# Reshaping an Antibody Interface on a Bacterial Inorganic Diphosphatase

An arginine on a strand of bacterial inorganic diphosphatase meets a cluster of heavy-chain residues from our starting antibody Fv, while the light chain reaches a nearby helix. All structures and changes in binding described here come from computation, not experiment.

Target: MIKVFIQDEAGSYDRNLHNEKTLEYKSTFRISRPYPYPYGFIIGTSAEDKDNVDCYVITNERLKTGTIVECEPIGLLEQVEDGEVDHKILAVIPGEDSELGEGLLEVFRDFISHVLGKRASVGRLLPREAALRHIQAFRDA

Starting Fv: VH: QVQLQESGPGLVKPSQTLSLTCTVSAYSFTSDYDWNWIRQHPGKGLEWIGYITYSGFTVYNPSLKSRVTISRDTSKNQFSLKLSSVTAADTAVYYCARTDVEDGRSSWGQGTTLTVSS VL: DIQMTQSPSSLSASVGDRVTITCRASQNIHKFLAWYQQKPGKVPKPLIYSASSLDSGVPSRFSGSGSGTDFTLTISSLQPEDVATYFCHQYIRYPFTFGAGTKLELK

This is the structural model for those sequences.
């Protein structure tokens, strides 16, 4: 189980920046595609004063900005941005299921390519074990 | 059983670009694996250089990323390493290796010696 | 970067001895540690993955233990063919890194 702070709402063109340690709202700017799923960051993964690990919550539930949701990791989206590794966790709400497949990968490729363009590349959807290893790498002490 | 075989020129002059190829047999590139380059210095041990995935996605060691390119040719079942602006410090045995994304288990090539000398 | 410190850098032991080699990570790597055996002129051969799981075909006299920052490779009864250099390797955090190795020789 992980706790995800919901930063950006599914269907929204707004990216809502927050201080990732204090959870205080900072600013909002518009992006070129609506978020396909709720998006935020995992509480307690900002080791060495870096930003927390980012997470998409694969759900049809409406999750509002500022909400903390308990989720189950199911996979890892490989991503590099500006030459730096920036993989994203994929999670579901407890009791919900989702399949990691090419359809889901295409949703993220379309979104990320339009929002970030050539600054980002998207790799694979990796299984739960890779996601758990990635979270563990960045867990706060 | 997957088999990996490195090939390259053996000797490269300083400031040139070294270029190595890993030929993969008995197995095709799939999403379950990372396809790595690793080198072994006589005095410094083993150093991970980076990997490429079946889709061409790459991750590099930050210490080398300004000089390194890993690429693939799926039609030949090969992946390659280029390292620019070489010096004597790049003299090493170079290995290609496949690692499993879930458990980290690996299969290695036999290695090829690359010497940088004037 | 996560530094991997092996001890000792070399050791000598007799056939039948119990041999232990240690590896310390500079920060928590949980169980994401591998051990490799390298004989002179040969490629590193995988022995252990996930800190304690034996790779295919590895003799049962080899075992690994530990988690977090402190890890041990054990050979319960040294055989002549175990003369080699042993490396630990972390694969949780980029860049992946190796220990400097422990050279094991016969007395």
């Amino acid at each position: 189980m992980i706790k995800v702070f919901i930063q950006d709402e599914a269907g929204s063109y707004d990216r809502n920046l927050h201080n990732e340690k204090t959870l205080e709202y900072k600013s909002t700017f518009r992006i070129s595609r609506p978020y396909p799923y709720p998006y935020g960051f995992i509480i307690g993964t900002s080791a060495e004063d870096k930003d927390n690990v980012d997470c998409y919550v694969i759900t049809n539930e409406r999750l509002k900005t500022g909400t903390i949701v308990e989720c189950e990791p199911i996979g890892l989206l490989e991503q590099v941005e500006d030459g730096e590794v920036d993989h994203k966790i994929l999670a579901v709400i407890p009791g919900e299921d989702s399949e990691l497949g090419e359809g889901l990968l295409e949703v993220f490729r379309d979104f990320i390519s339009h929002v970030l363009g050539k600054r980002a590349s998207v790799g694979r959807l990796l299984p739960r074990e890779a996601a758990l290893r990635h979270i563990q790498a960045f867990r706060d002490a | 059983q997957v088999q990996l075989q490195e090939s390259g020129p053996g000797l490269v002059k300083p400031s040139q670009t070294l270029s190595l190829t890993c030929t993969v047999s008995a197995y095709s590139f799939t999403s379950d694996y990372d396809w790595n380059w690793i080198r072994q210095h006589p005095g410094k041990g083993l150093e991970w250089i980076g990997y490429i995935t079946y889709s061409g996605f790459t991750v590099y060691n930050p210490s080398l990323k300004s000089r390194v390119t890993i690429s693939r040719d799926t039609s030949k079942n090969q992946f390659s390493l280029k390292l620019s602006s070489v010096t004597a410090a790049d003299t090493a045995v170079y290995y290609c290796a496949r690692t499993d994304v879930e458990d980290g288990r690996s299969s290695w090539g036999q290695g090829t010696t690359l010497t940088v000398s004037s | 970067d996560i530094q991997m410190t092996q001890s000792p850098s070399s050791l000598s032991a007799s056939v039948g001895d119990r041999v232990t080699i240690t590896c310390r990570a500079s920060q928590n790597i949980h169980k994401f540690l591998a051990w490799y055996q390298q004989k002179p002129g040969k490629v590193p051969k995988p022995l252990i993955y996930s800190a304690s799981s034996l790779d295919s075909g590895v003799p049962s006299r080899f075992s690994g233990s530990g988690s977090g920052t402190d890890f041990t490779l054990t050979i319960s009864s040294l055989q002549p063919e175990d003369v080699a250099t042993y490396f630990c390797h972390q694969y949780i955090r980029y860049p992946f890194t190796f220990g400097a190795g422990t050279k094991l020789e016969l007395k």

Numbering runs sequentially along each chain. Antibody residues are marked heavy or light, and all others belong to the target. Each step alters the template, the best design so far, and is ranked against it for predicted binding.

## Step 1: light p.Ile92Val

Light Ile92, in CDR-L3, rests against Arg133, Gln136 and Ala137 on the target helix. With valine, the design ranks far lower and has no reliable modelled pose. Valine is only one carbon smaller, so the fit here may be exacting. The template stays.

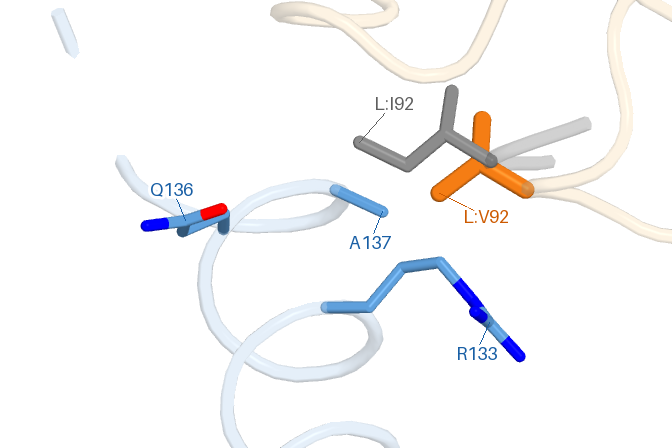
Light p.Ile92Val beside Arg133, Gln136 and Ala137, with the old side chain gray, the new one orange and target residues blue. Only one of the repeated predictions is pictured each time, with dashes for its possible hydrogen bonds; the description keeps to bonds found in a majority of the models.

## Step 2: light p.Tyr91Thr

The neighbouring light Tyr91 only grazes Arg133. Threonine ranks lower, again without a dependable pose, and is dropped. So faint a contact hardly explains the loss; the ring may instead support the surrounding loops.

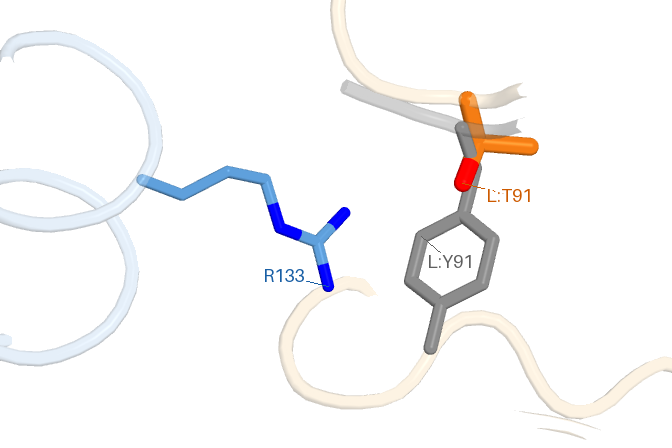
Light p.Tyr91Thr with target Arg133.

## Step 3: heavy p.Gly104Leu

Heavy Gly104, in CDR-H3, has no lasting contact with the target. The leucine variant ranks higher and becomes the template.

Leucine lies against Arg133, probably using the nonpolar stretch of that long side chain. Elsewhere, heavy Tyr51 gains a hydrogen bond to Glu78 and light Arg93 reaches Ala137, while heavy Val59 leaves Val85 and light Ile92 leaves Arg133.

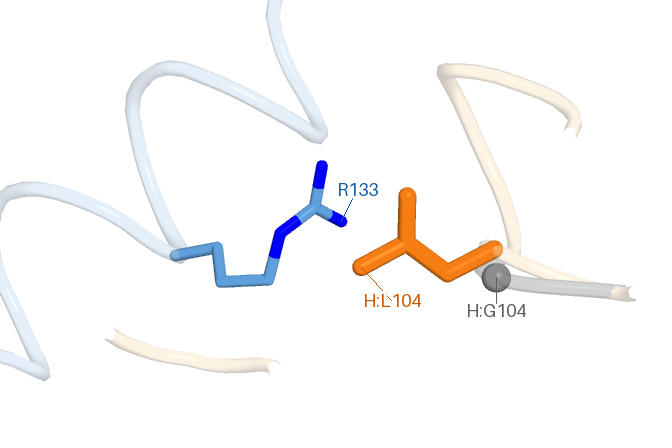
Heavy p.Gly104Leu with target Arg133.

## Step 4: heavy p.Val101Pro

Heavy Val101, also in CDR-H3, touches Leu126 and Pro127 and forms a backbone hydrogen bond with Arg133. Proline leaves the ranking about level and is not adopted.

The backbone bond survives, which may explain the tolerance, and packing shifts to Arg124 and Leu126. Light Ile92 loses Gln136, and light Arg93 loses its salt bridge to Glu48.

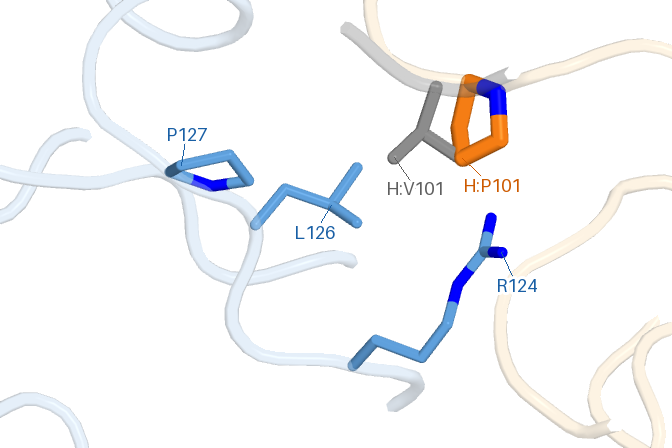
Heavy p.Val101Pro among Arg124, Leu126 and Pro127.

## Step 5: light p.Phe32Glu

In CDR-L1, light Phe32 lies across Arg133 and Gln136. Glutamate ranks about the same, so phenylalanine remains. The acid keeps the Arg133 packing and adds a salt bridge to it, but gives up Gln136. Gain and loss plausibly cancel.

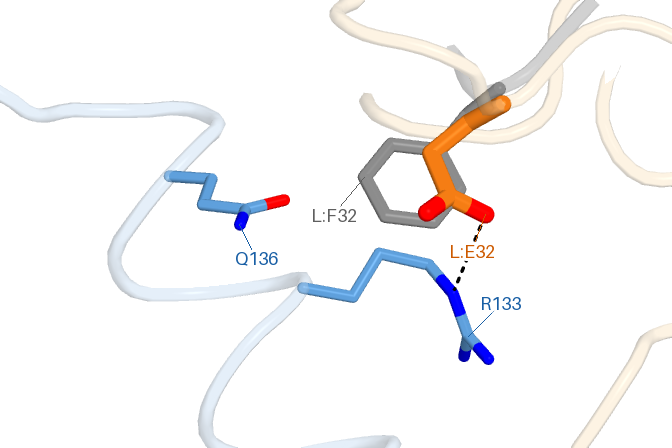
Light p.Phe32Glu beside Arg133 and Gln136.

## Step 6: heavy p.Tyr33Asp

Heavy Tyr33, in CDR-H1, makes a backbone hydrogen bond with Arg124. The ranking hardly moves with aspartate, and the template stands.

The bond persists, as suits a contact that needs no particular side chain. Heavy Asp32 takes over from heavy Ser31 in bonding to Arg124, and light Ile92 slips off Gln136.

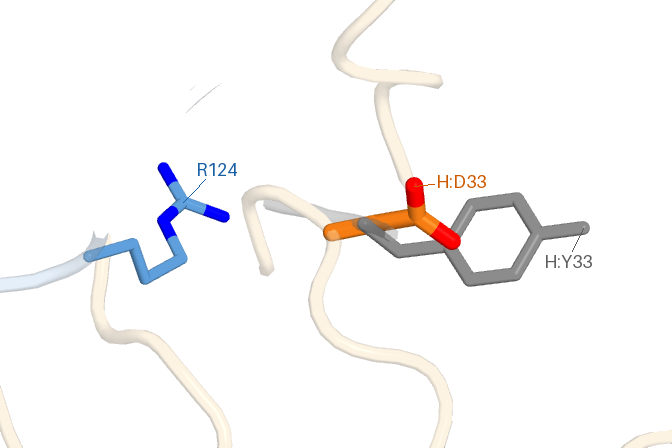
Heavy p.Tyr33Asp with target Arg124.

## Step 7: heavy p.Thr53His

Heavy Thr53, in CDR-H2, sits against Arg124. Histidine ranks lower and is set aside.

It still touches the arginine, but the backbone bonds from heavy Ser31 and heavy Tyr33 to Arg124 disappear, along with heavy Val101's contact with Leu126. The bulkier ring probably crowds its neighbours out of position.

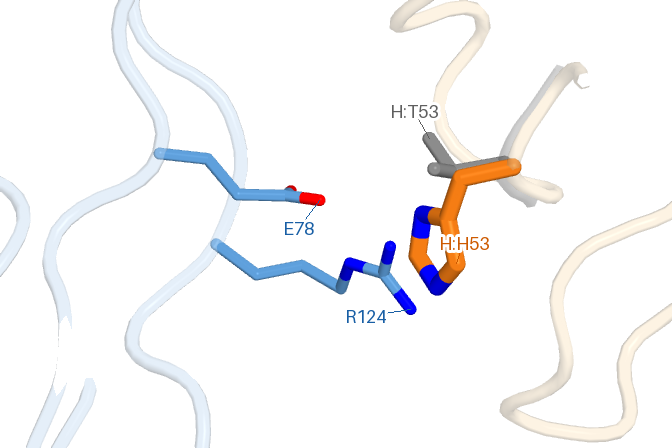
Heavy p.Thr53His near Glu78 and Arg124.

## Step 8: light p.Phe32Tyr

This swap adds a hydroxyl to light Phe32, the ring lying on Arg133 and Gln136. The result ranks higher and is carried forward.

Tyrosine preserves that packing and hydrogen-bonds to Gln136, while light Tyr91 settles against Arg133. Unlike glutamate, it adds a polar interaction without surrendering the ring, the likely source of its advantage.

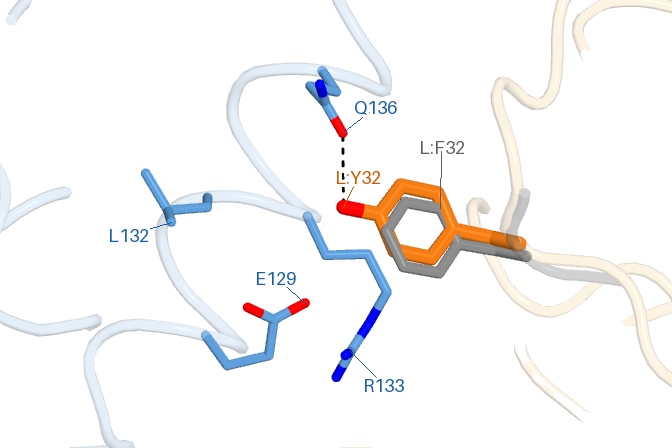
Light p.Phe32Tyr with Glu129, Leu132, Arg133 and Gln136.

## Step 9: light p.Tyr32Leu

Light Tyr32, which covers Arg133 and Gln136 and bonds to the latter, now becomes leucine. The design ranks lower, so tyrosine stays.

Leucine touches only Arg133, and light Tyr91 loses its packing there. Like glutamate, leucine misses Gln136, but it offers no salt bridge in return. Hydrophobicity alone seems insufficient.

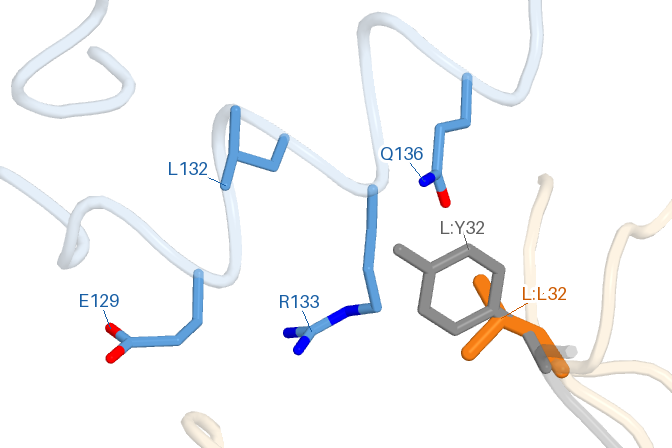
Light p.Tyr32Leu with Glu129, Leu132, Arg133 and Gln136.

## Step 10: heavy p.Ser31Arg

Heavy Ser31, in CDR-H1, holds Arg124 through a backbone hydrogen bond. Arginine brings no clear change in rank and is not retained.

The bond remains, a salt bridge forms with the target's Glu102, and heavy Tyr54 meets Arg124. Heavy Tyr51, however, loses its bond to Glu78, perhaps offsetting these gains.

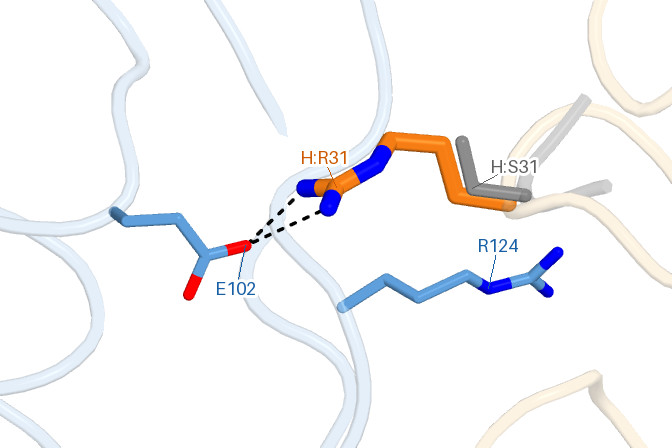
Heavy p.Ser31Arg with the target's Glu102 and Arg124.

## Step 11: heavy p.Thr53Val

Here heavy Thr53, lying against Arg124, trades its hydroxyl for a methyl group. Valine ranks higher and joins the template.

The contacts are unchanged, so they do not explain the gain. Together with the histidine result, it suggests that a compact, nonpolar group best suits the space beside the arginine.

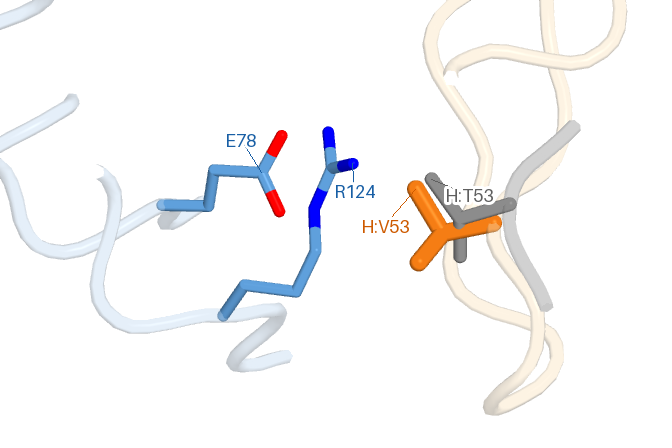
Heavy p.Thr53Val near Glu78 and Arg124.

## Step 12: heavy p.Val101Tyr and light p.Tyr94Ser

Heavy Val101 touches Leu126 and Pro127 and has its backbone bond with Arg133; light Tyr94, in CDR-L3, rests on Val85. Swapped together, they yield a design that ranks higher, and both are kept.

Heavy Tyr101 maintains valine's contacts, while light Ser94 merely brushes Val85. Light Gln27 gains a hydrogen bond to the Ala137 backbone, and light Tyr32 gains one to Glu129 but stops packing against Gln136. Heavy Lys65 loses a bond to the Gly83 backbone, and heavy Glu102 leaves Pro127. The Fv may sit more favorably on the helix, but neither swap can be credited alone.

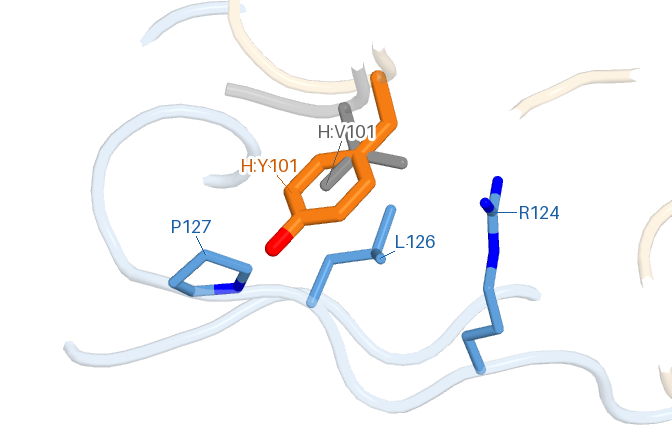
Heavy p.Val101Tyr among Arg124, Leu126 and Pro127.

## Step 13: heavy p.Ser55Asp and heavy p.Tyr101Arg

Heavy Ser55, in CDR-H2, is just within reach of Arg109, and heavy Tyr101 covers Leu126 and Pro127 while bonding through the backbone with Arg133. This pair ranks far lower, gives no trustworthy pose and is discarded.

Placing a positive charge on a nonpolar patch near Arg124 and Arg133 could be costly, though the aspartate may be responsible instead or as well.

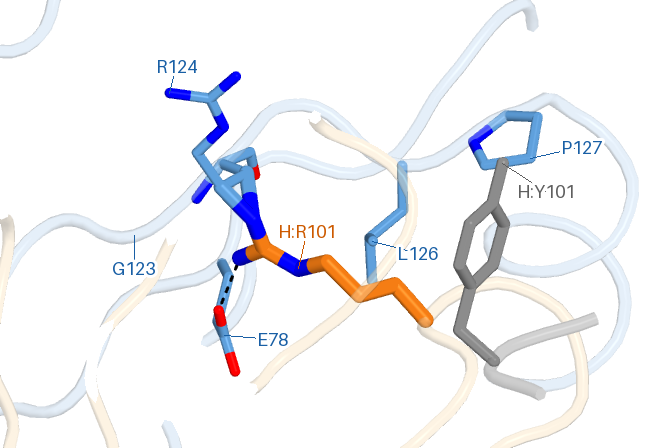
Heavy p.Tyr101Arg with Glu78, Gly123, Arg124, Leu126 and Pro127.

## Step 14: light p.Arg93Tyr

Light Arg93, in CDR-L3, forms a salt bridge with Glu48 and lies against Ala137 and Phe138, close to the similarly charged Lys50. Far lower in the ranking, the tyrosine variant is not kept.

Tyrosine retains the packing and bonds to the Ala137 backbone, and light His30 bonds to Gln136. Yet the salt bridge goes, as do the hydrogen bonds from heavy Tyr51 to Glu78, light Gln27 to Ala137 and light Tyr32 to Glu129. Since step 4 lost the same bridge at little cost, the wider disruption probably matters.

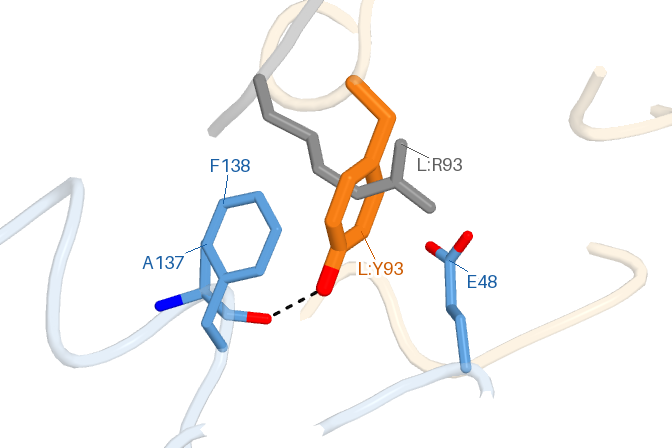
Light p.Arg93Tyr beside Glu48, Ala137 and Phe138.

## Step 15: light p.Ile92Phe

Light Ile92 now rests on Gln136 and Ala137. Phenylalanine ranks far lower, leaving the template as it is.

The ring reaches Arg133 too, and heavy Glu102 regains Pro127, but light Gln27 loses its bond to Ala137. Broader contact need not mean a better fit. With both smaller and larger residues ranking poorly, this position appears to need isoleucine's size and shape.

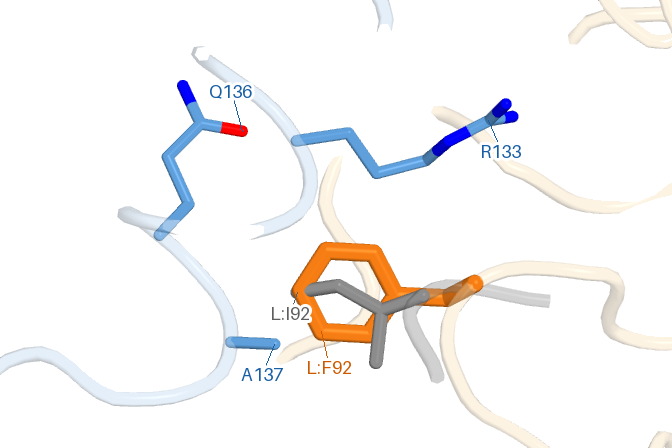
Light p.Ile92Phe beside Arg133, Gln136 and Ala137.

## Step 16: heavy p.Tyr51Glu and heavy p.Phe57Gln

In CDR-H2, heavy Tyr51 hydrogen-bonds to Glu78, and heavy Phe57 spans the strand segments Glu78 to Val80 and Ser121 to Gly123. The double swap ranks far lower, with no credible pose, and the template is retained.

Glutamate may repel Glu78, and glutamine lacks a broad ring to cover the strands. Their separate effects are unknown.

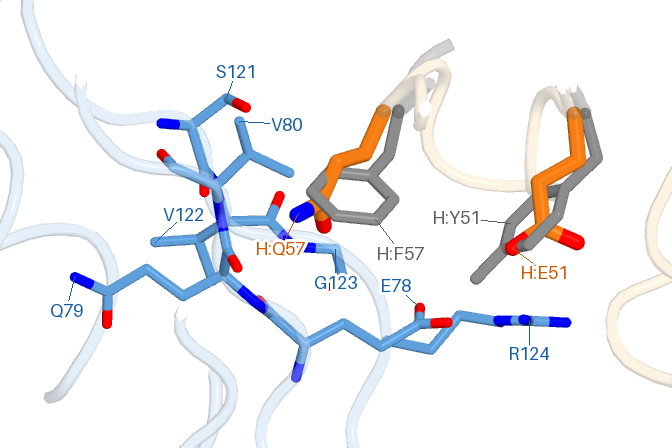
Heavy p.Tyr51Glu and p.Phe57Gln, overlaid on the earlier design's pose, with Glu78 to Val80 and Ser121 to Arg124.

## The resulting design

The best design is the template from step 12, carrying heavy p.Thr53Val, p.Val101Tyr and p.Gly104Leu with light p.Phe32Tyr and p.Tyr94Ser. It ranks far higher than the start in predicted binding, and its interface is modelled with confidence.

Final Fv: VH: QVQLQESGPGLVKPSQTLSLTCTVSAYSFTSDYDWNWIRQHPGKGLEWIGYIVYSGFTVYNPSLKSRVTISRDTSKNQFSLKLSSVTAADTAVYYCARTDYEDLRSSWGQGTTLTVSS VL: DIQMTQSPSSLSASVGDRVTITCRASQNIHKYLAWYQQKPGKVPKPLIYSASSLDSGVPSRFSGSGSGTDFTLTISSLQPEDVATYFCHQYIRSPFTFGAGTKLELK

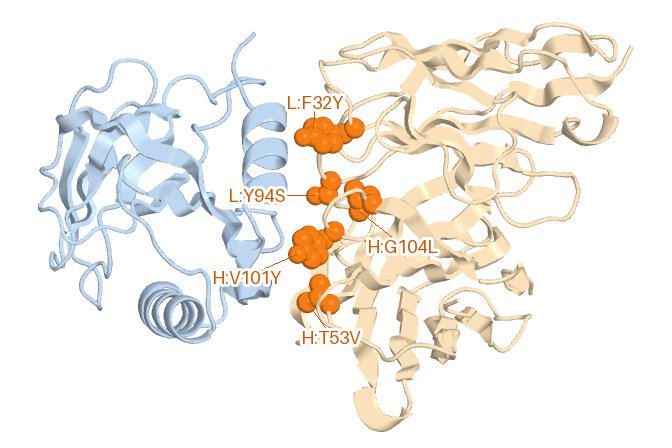
The final complex, with the target pale blue, the Fv pale orange and side chains that differ from the start as orange spheres.

## What this target wants from a binder

On the strands, the predictions favor compact, nonpolar valine at heavy 53 against Arg124, which also forms a salt bridge with heavy Asp34. They favor keeping heavy Phe57 across the strands and heavy Tyr51 at Glu78, although these were tested only together. Heavy 101 accepts valine, proline or tyrosine beside Leu126, each preserving the backbone bond with Arg133.

On the helix, they favor leucine over glycine at heavy 104, and tyrosine at light 32, where the ring covers Arg133 and the hydroxyl can reach polar neighbours. Light 91 is best left as tyrosine, light 92 as isoleucine against Gln136 and Ala137, and light 93 as arginine between Glu48 and Phe138.

The predictions argue against bulk at heavy 53, resizing light 92, and the paired swaps that bring charge to heavy 55 and 101 or strip the rings from heavy 51 and 57. New salt bridges at light 32 and heavy 31 bring no net benefit. This site appears to reward close-fitting side chains that leave the surrounding hydrogen bonds intact.